# Fitting a small helical binder to nuclear transport factor 2

How can a small protein cover exposed hydrophobic side chains while accommodating the polar groups scattered among them? This site on a gastropod nuclear transport factor 2 poses that problem, mixing isoleucine, valine and phenylalanine with glutamine, serine and asparagine.

The target sequence: MNPNFDTIGKQFVEQYYSVFDQKEIRGQVAIMYHPTDALLTFEGQQFQGVDAIAEKMKTIPLDNMMRQITTIDCQPTMDGGVLVNVIGQLKNSAENDKPLGFSQTFVLKPANNSFFIFHDIFRLVIHNM

The starting binder, with 63 residues in a three-helix design: SNLSEEEQIELARELVRRFKEDFEEVGGSSAAVFKIMVKKIKEAAGKVDIDILLRILKEVFTQ

Backbone model:
């Protein structure tokens, strides 16, 4: 197991959102995903491989949203990868709307002399409990 | 971008080749790999169409 899992996971989240949160380059975050094997589940819909993921990234309606991360939890995987769980909030920067909670889970793995996202699950937390 | 499609393909191939070299230099599993990826994203921005860059990445990383 990778002993640097916590540093790797937290630096990954910083770098990932630094691209994703800039609408002009958001679609380019797709290069961080494994080209054929990566699976994105976005609000229950699945997209496999970089072509499908890049197309989905173009349509995500978060252009004016500000992100605030509440916690990042990381675990090492048996194959030298990193499981990353992110919980936080998204708020429209233009107004007084209530923030929306979100959860996003990544699995990062070494492959092909690089390090890629293999799994990505994103959910808005919309239910009042 | 003012580059032709052929010129963009060549630039994309060079960026991917250099990424692999940088990845090997930092030891493969280090936290620095994502900073290298973001640096390459920013270098490609405005010069290479993302669809071309993804095509080249698939050629290199899917054997």
């Amino acid at each position: 197991m990778n002993p640097n899992f916590d540093t790797i996971g937290k630096q990954f989240v910083e770098q990932y959102y630094s691209v994703f949160d800039q609408k002009e380059i958001r679609g380019q975050v797709a290069i961080m995903y494994h080209p054929t094997d990566a699976l994105l589940t976005f609000e229950g819909q699945q997209f496999q491989g970089v072509d499908a993921i890049a197309e989905k990234m173009k349509t995500i309606p978060l252009d004016n949203m500000m992100r605030q991360i509440t916690t990042i939890d990381c675990q090492p995987t048996m194959d030298g990868g990193v499981l990353v769980n992110v919980i936080g909030q998204l708020k429209n920067s233009a107004e007084n709307d209530k923030p929306l909670g979100f959860s996003q889970t990544f699995v990062l793995k070494p492959a092909n002399n690089s390090f890629f996202i293999f799994h990505d699950i994103f959910r808005l937390v919309i239910h009042n409990m | 971008s003012n580059l032709s499609e052929e010129e963009q393909i060549e630039l994309a191939r060079e960026l991917v080749r250099r990424f692999k070299e940088d990845f090997e230099e930092v030891g493969g599993s280090s936290a620095a790999v994502f900073k290298i990826m973001v640096k390459k994203i920013k270098e490609a921005a405005g010069k290479v169409d993302i669809d071309i860059l993804l095509r080249i990445l698939k050629e290199v990383f899917t054997q």

Every structure and effect described here comes from computational prediction, and none is measured. Each candidate is made from, and compared with, the best design so far, called the reference.

## Helices 2 and 3 against the target's helices

L57F enlarges binder Leu57, which rests on target Ile31 from helix 3. Is binding to the target preserved in this variant?

It is predicted to be preserved and improved, and the candidate becomes the reference. Phe57 keeps target Ile31 and also reaches Phe116, so the ring probably covers more hydrophobic surface in this setting.

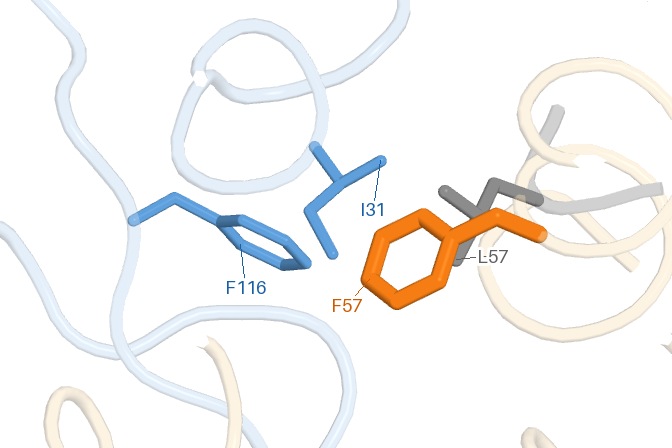
L57F beside target Ile31 and Phe116, with the old side chain gray, the new one orange and target residues blue. Here and below, any dashes link polar atoms that lie close in one sampled model; the text goes by what most predictions agree on, which may be fewer bonds.

Binder Val38, in helix 2, lies against target Gln15 and Val19. Is binding impaired by V38Y?

Yes, predicted binding is severely impaired, and valine stays. The complex cannot be modelled reliably, so the new contacts are unknown. Tyrosine may simply be too large for the space.

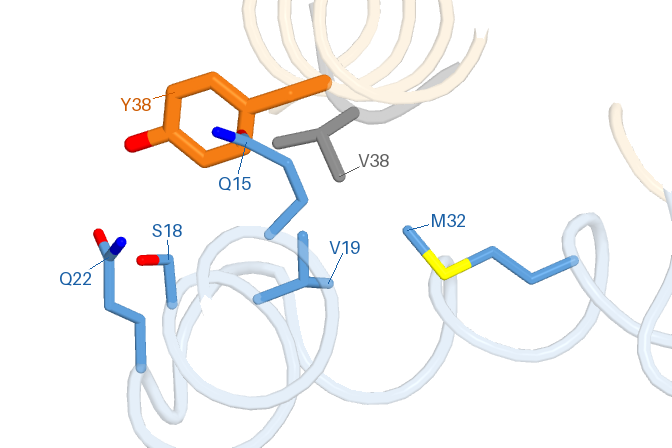
V38Y with target Gln15, Ser18, Val19, Gln22 and Met32.

## The binder's loop and the start of helix 2

G28M gives a side chain to binder Gly28, a loop residue that only grazes target Ser114 and Phe115. Will the target be bound less tightly?

No, it is expected to be bound about as tightly, and the reference stands. Met28 meets target Pro110, Asn113 and Ser114, but the cost of ordering a flexible side chain may cancel any benefit.

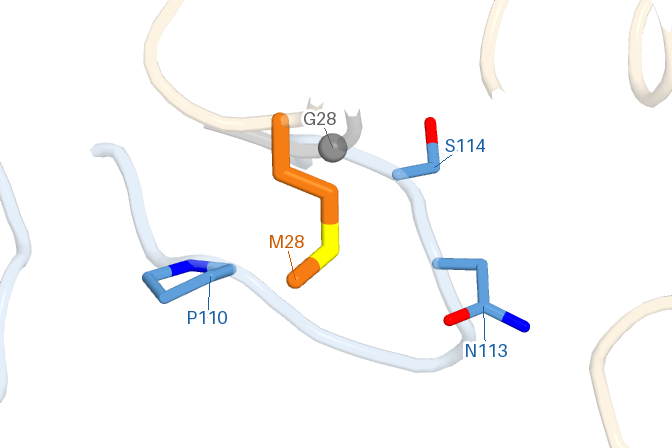
G28M with target Pro110, Asn113 and Ser114.

Binder Ala31 sits on target Ile8. Would the A31Q variant bind less well than the reference?

No, it is predicted to bind about as well, and it is not carried forward. Gln31 touches target Asn4 and Thr7 as well as Ile8, perhaps too near the solvent for the added contact to matter.

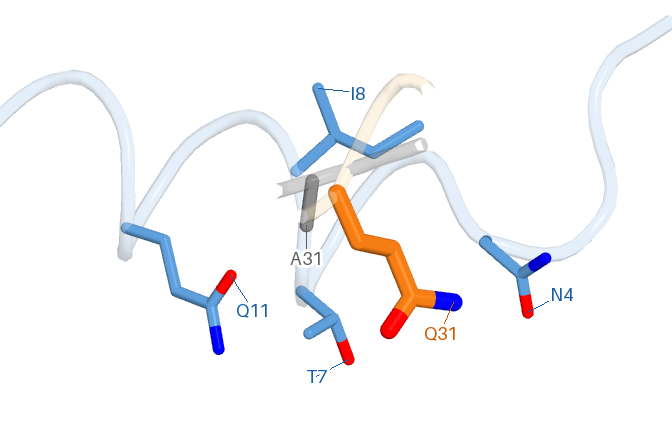
A31Q with target Asn4, Thr7, Ile8 and Gln11.

A31T replaces the same alanine on target Ile8 with a short, branched side chain. How would this change the interaction?

The prediction is that it likely wouldn't, so alanine remains. Thr31 also meets target Asn4, Thr7 and Ile8. Two differently shaped polar residues giving the same result suggest a tolerant position.

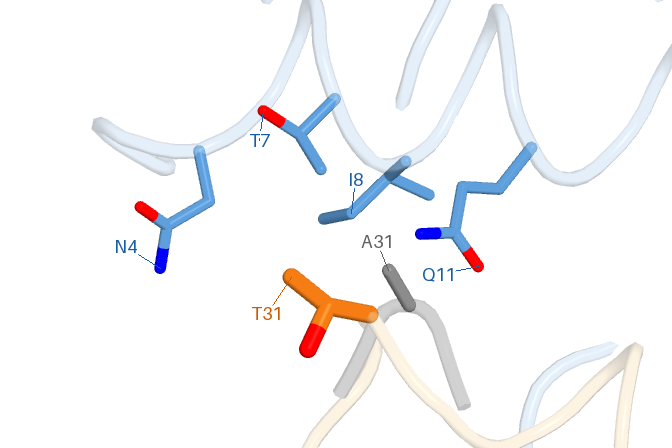
A31T with target Asn4, Thr7, Ile8 and Gln11.

## Around target Gln28 and Ile31

M37V shortens binder Met37, which contacts target Met32 and Phe116 from helix 2. Is binding preserved?

Yes, computed binding is essentially preserved, and the reference is unchanged. Val37 keeps target Met32 and trades Phe116 for Ile31, while nearby contacts shift. The gains and losses plausibly balance.

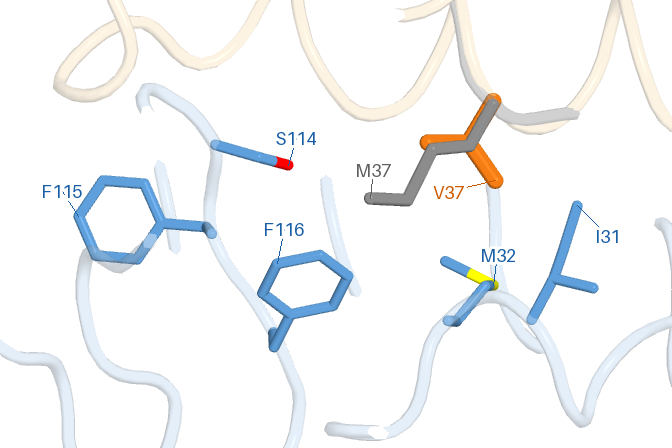
M37V with target Ile31, Met32 and Phe116.

Binder Lys42, in helix 2, skims target Ser18, Gln22 and Ile25, while Leu53, in helix 3, just reaches target Gln28. Is binding impaired by K42L together with L53N?

No, it is predicted to be preserved, though neither replacement is kept. Asn53 forms a hydrogen bond to target Gln28, and Leu42 only brushes Ile25. The bond may merely repay those lost to water, but the pairing could also hide opposing effects.

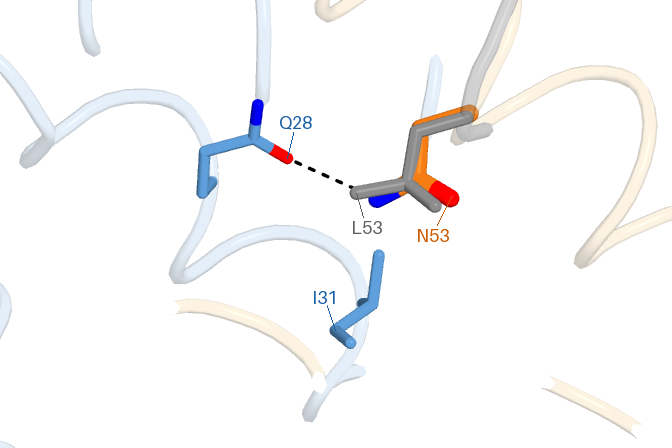
L53N with target Gln28 and Ile31.

Binder Ile41, in helix 2, nestles among target Val19, Gln28 and Ile31. Will the target be bound less tightly after I41R?

Yes, far less tightly according to the prediction, so isoleucine stays. No dependable bound arrangement emerges. A likely explanation is that a long, charged side chain is costly to bury among largely hydrophobic neighbours.

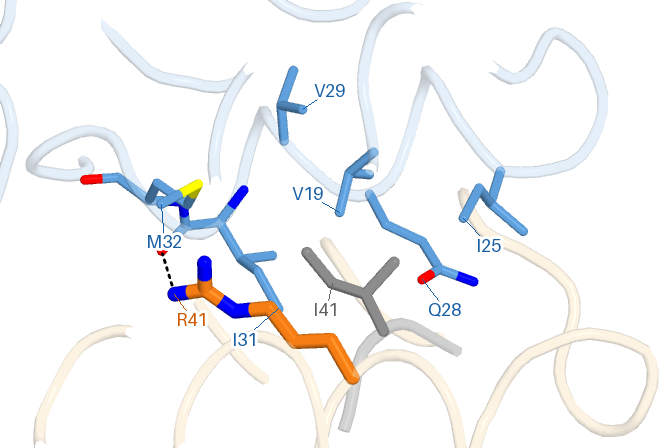
I41R with target Val19, Ile25, Gln28, Ile31 and Met32.

Binder Ile50, in helix 3, leans on target Gly27 and Gln28. Would the I50N variant bind less well than the reference?

No, it is expected to bind better, and it becomes the reference, still carrying Phe57. Asn50 stays against target Gln28 and makes hydrogen bonds with it, including through the backbone. Binder Leu53 also settles onto that glutamine, and Leu54 onto target Val50. Either the polar pairing or the adjusted packing of helix 3 could account for the gain.

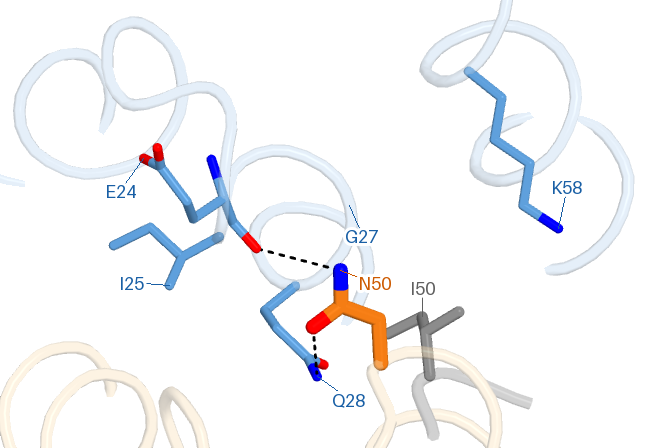
I50N with target Ile25, Gly27 and Gln28.

## The loop and helix 2 near target Phe115 and Gln15

V33D places a charge at binder Val33, which covers target Phe115 from helix 2. It comes with K42N, at the lysine lightly touching target Ser18, Gln22 and Ile25. How would the pair change the interaction?

It would greatly weaken the modelled interaction, and both replacements are dropped. Asp33 makes only glancing contact with target Ser114 and Phe115, as Asn42 does with Gln22 and Ile25. Binder Ser30 also loses its packing. A carboxylate is a poor partner for an aromatic face, which makes V33D the likelier cause, although it is not tested alone.

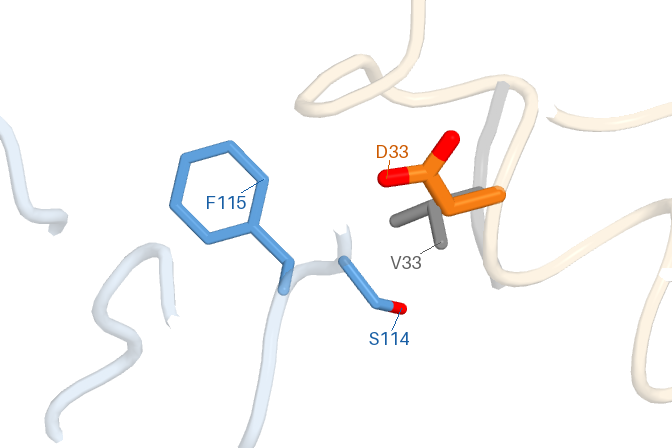
V33D with target Ser114 and Phe115.

Binder Ser30, in the loop, contacts target Ile8 and Phe115. Is binding preserved in the S30W variant?

No, predicted binding is reduced, and serine stays. Trp30 keeps both partners and adds target Pro110, but the backbone hydrogen bond between binder Asn50 and target Gln28 disappears. The bulky ring may shift how the whole binder sits.

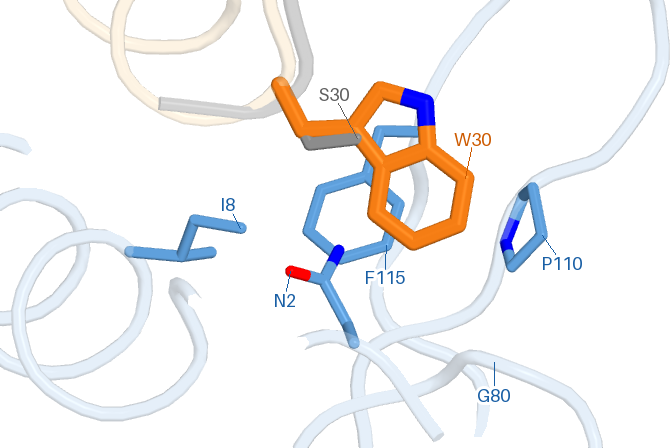
S30W with target Ile8, Pro110 and Phe115.

Binder Lys35, in helix 2, lies along target Gln15, and Lys42 sits at the fringe of target Ser18, Gln22 and Ile25. Will the target be bound less tightly after K35L and K42Y together?

Yes, much less tightly in the prediction, so both lysines remain. The binder's placement is too uncertain to supply contacts. Leucine may suit the polar glutamine poorly, or tyrosine may crowd the edge, and this candidate cannot separate the two.

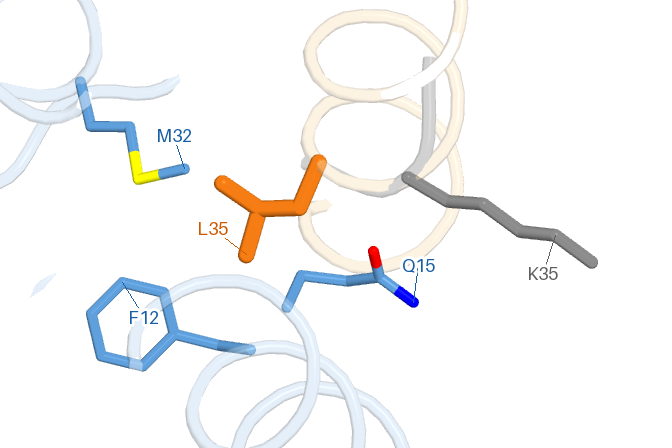
K35L with target Phe12, Gln15 and Met32.

Binder Ser29, in the loop, has no consistent target partner, whereas Asn50 hydrogen-bonds to target Gln28. Would a variant with S29F and N50L bind less well than the reference?

No, it is predicted to bind far better, and both replacements enter the reference. Phe29 fits against a hydrophobic patch of target Ile8, Val82, Leu108, Pro110 and Phe115, taking over contacts from binder Ser30. Leu50 gives up the hydrogen bonds and rests on target Gly27 and Gln28, as isoleucine does in the starting sequence. Burial of the new ring is therefore a plausible explanation, but neither replacement is isolated.

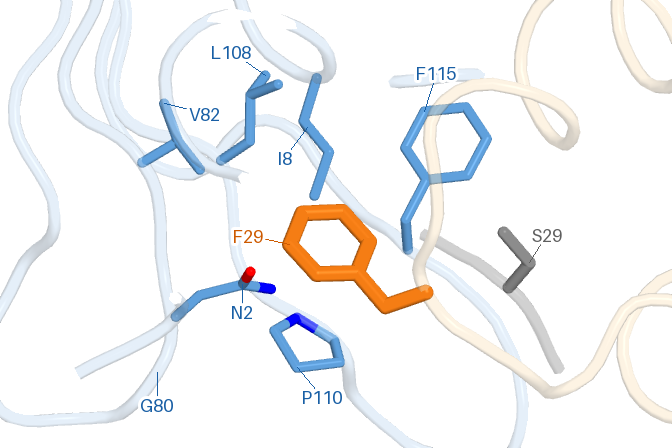
S29F with target Ile8, Val82, Leu108, Pro110 and Phe115.

## The three helices around target Ile31 and Val19

Binder Val16, in helix 1, makes no lasting contact with the target. Is binding impaired by V16L?

Not at all; computed binding is enhanced, and this candidate becomes the reference. Leu16 only grazes target Ile31, which hardly explains the result. The effect may be indirect, since binder Lys20 now meets target Asn113, and binder Phe57 gains target Pro35 and Val50.

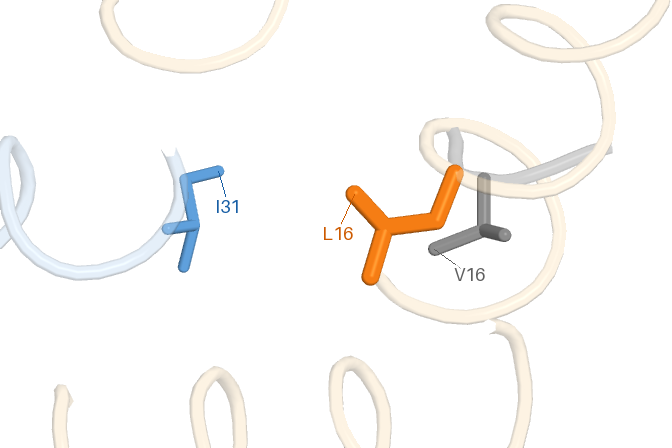
V16L with target Ile31.

Binder Phe57 now touches target Ile31, Pro35, Val50 and Phe116. Will the target be bound less tightly after F57L restores the original leucine?

No, predicted binding is about equally tight, and the reference keeps phenylalanine. Leu57 holds target Ile31 and Pro35, while binder Leu54 picks up target Val50. The ring's earlier advantage seems to depend on the surrounding design.

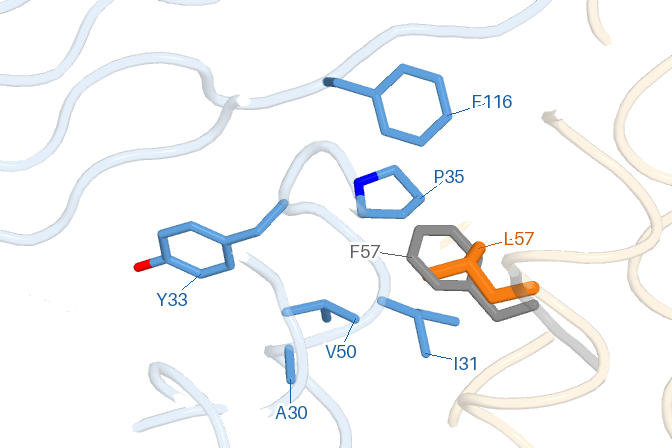
F57L with target Ile31, Pro35, Val50 and Phe116.

V38N puts a small amide where binder Val38 meets target Gln15 and Val19. Would this variant bind less well than the reference?

No, it is expected to bind about as well, and valine is retained. Asn38 keeps both contacts and hydrogen-bonds to target Ser18 and to the side chain and backbone of Gln15. These bonds probably offset the cost of burying an amide. Set beside V38Y, the result suggests that size matters more here than polarity.

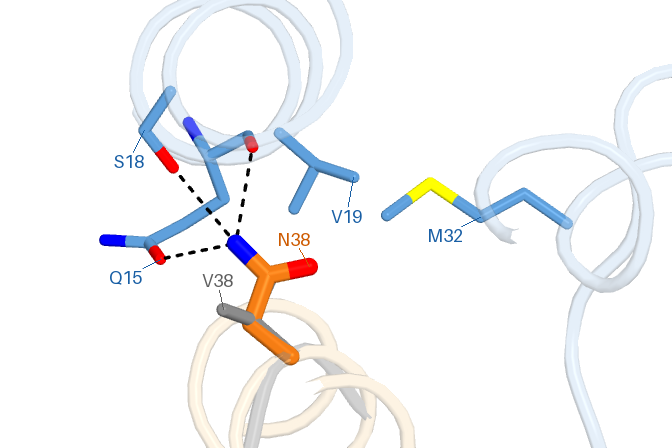
V38N with target Gln15, Ser18, Val19 and Met32.

In the current reference, binder Lys42 rests on target Ile25. How would K42V change the interaction?

It would likely leave the modelled interaction unchanged, and lysine stays. Val42 scarcely reaches target Ile25, so the lysine's charge and length appear dispensable. That hints at positions 33 and 35 as the sources of the earlier paired losses, without clearing asparagine or tyrosine at 42.

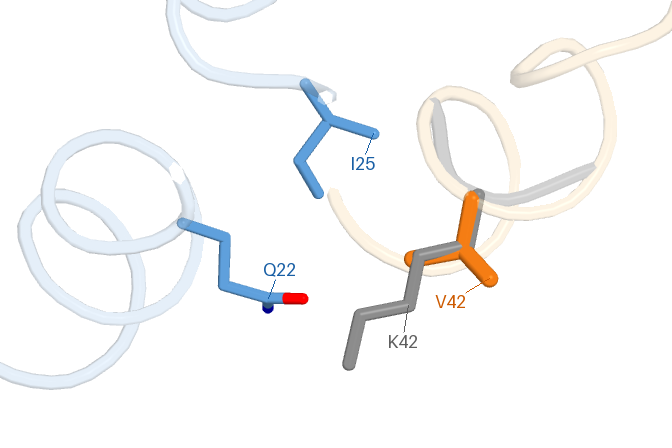
K42V with target Gln22 and Ile25.

L16F enlarges binder Leu16, which just brushes target Ile31. Is binding preserved?

Yes, it is essentially preserved in the prediction, and leucine remains. Phe16 makes fuller contact with target Ile31, but binder Phe23 loses target Phe115, so one change may offset the other.

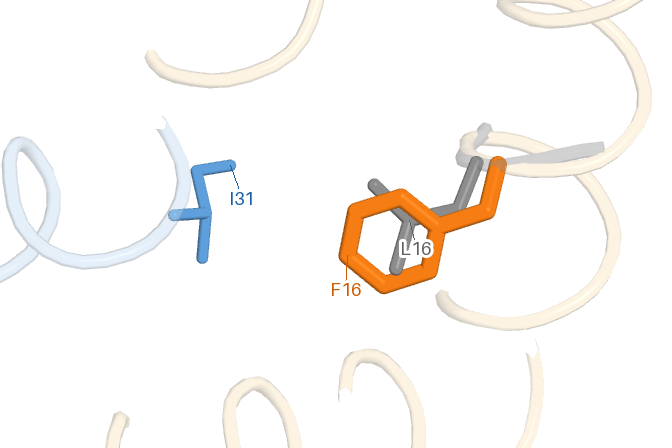
L16F with target Ile31.

## The whole interface

The best design carries V16L, S29F, I50L and L57F relative to the start. It is predicted to bind far better than the starting binder, with a confidently modelled interface.

Its sequence: SNLSEEEQIELARELLRRFKEDFEEVGGFSAAVFKIMVKKIKEAAGKVDLDILLRIFKEVFTQ

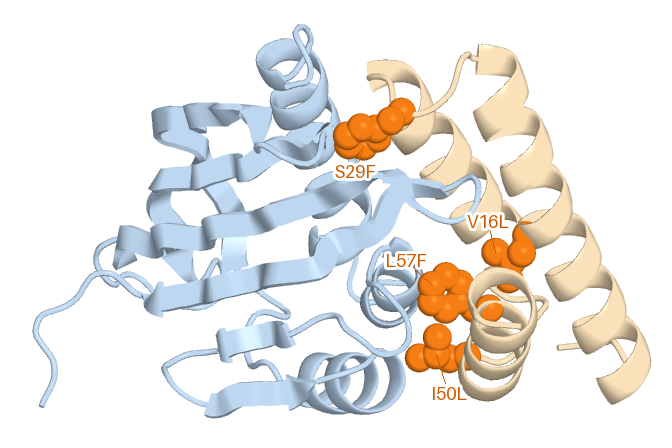
The final complex, with the target pale blue, the binder pale orange and side chains that differ from the start as orange spheres.

What does this target want from a binder? The predictions favor a broad hydrophobic face with well-placed rings. Binder Phe29, Val33 and Phe34 cover the patch around target Ile8, Leu108 and Phe115, flanked by binder Phe19 and Phe23. Binder Met37, Ile41, Leu53 and Phe57 surround target Ile31, with valine tolerated at 37 and, in the best design, leucine at 57. At binder position 16, leucine is favored over valine, and phenylalanine does about as well.

Polar groups fit where they find partners. Binder Lys20 and Phe61 hydrogen-bond to target Asn112, the latter through the backbone, and binder Lys58 forms a salt bridge with target Asp51, though no candidate tests these links. Binder position 38 suits a compact valine or asparagine. Position 50 favors asparagine over isoleucine, yet accepts leucine alongside Phe29.

The predictions argue against arginine at binder position 41 and large aromatic residues at 30 or 38. Less certainly, they also disfavor aspartate at 33 and leucine at 35. Extra contacts at 28 and 31 bring no computed gain, so a good match of size and chemistry appears to count for more than simply touching more of the target.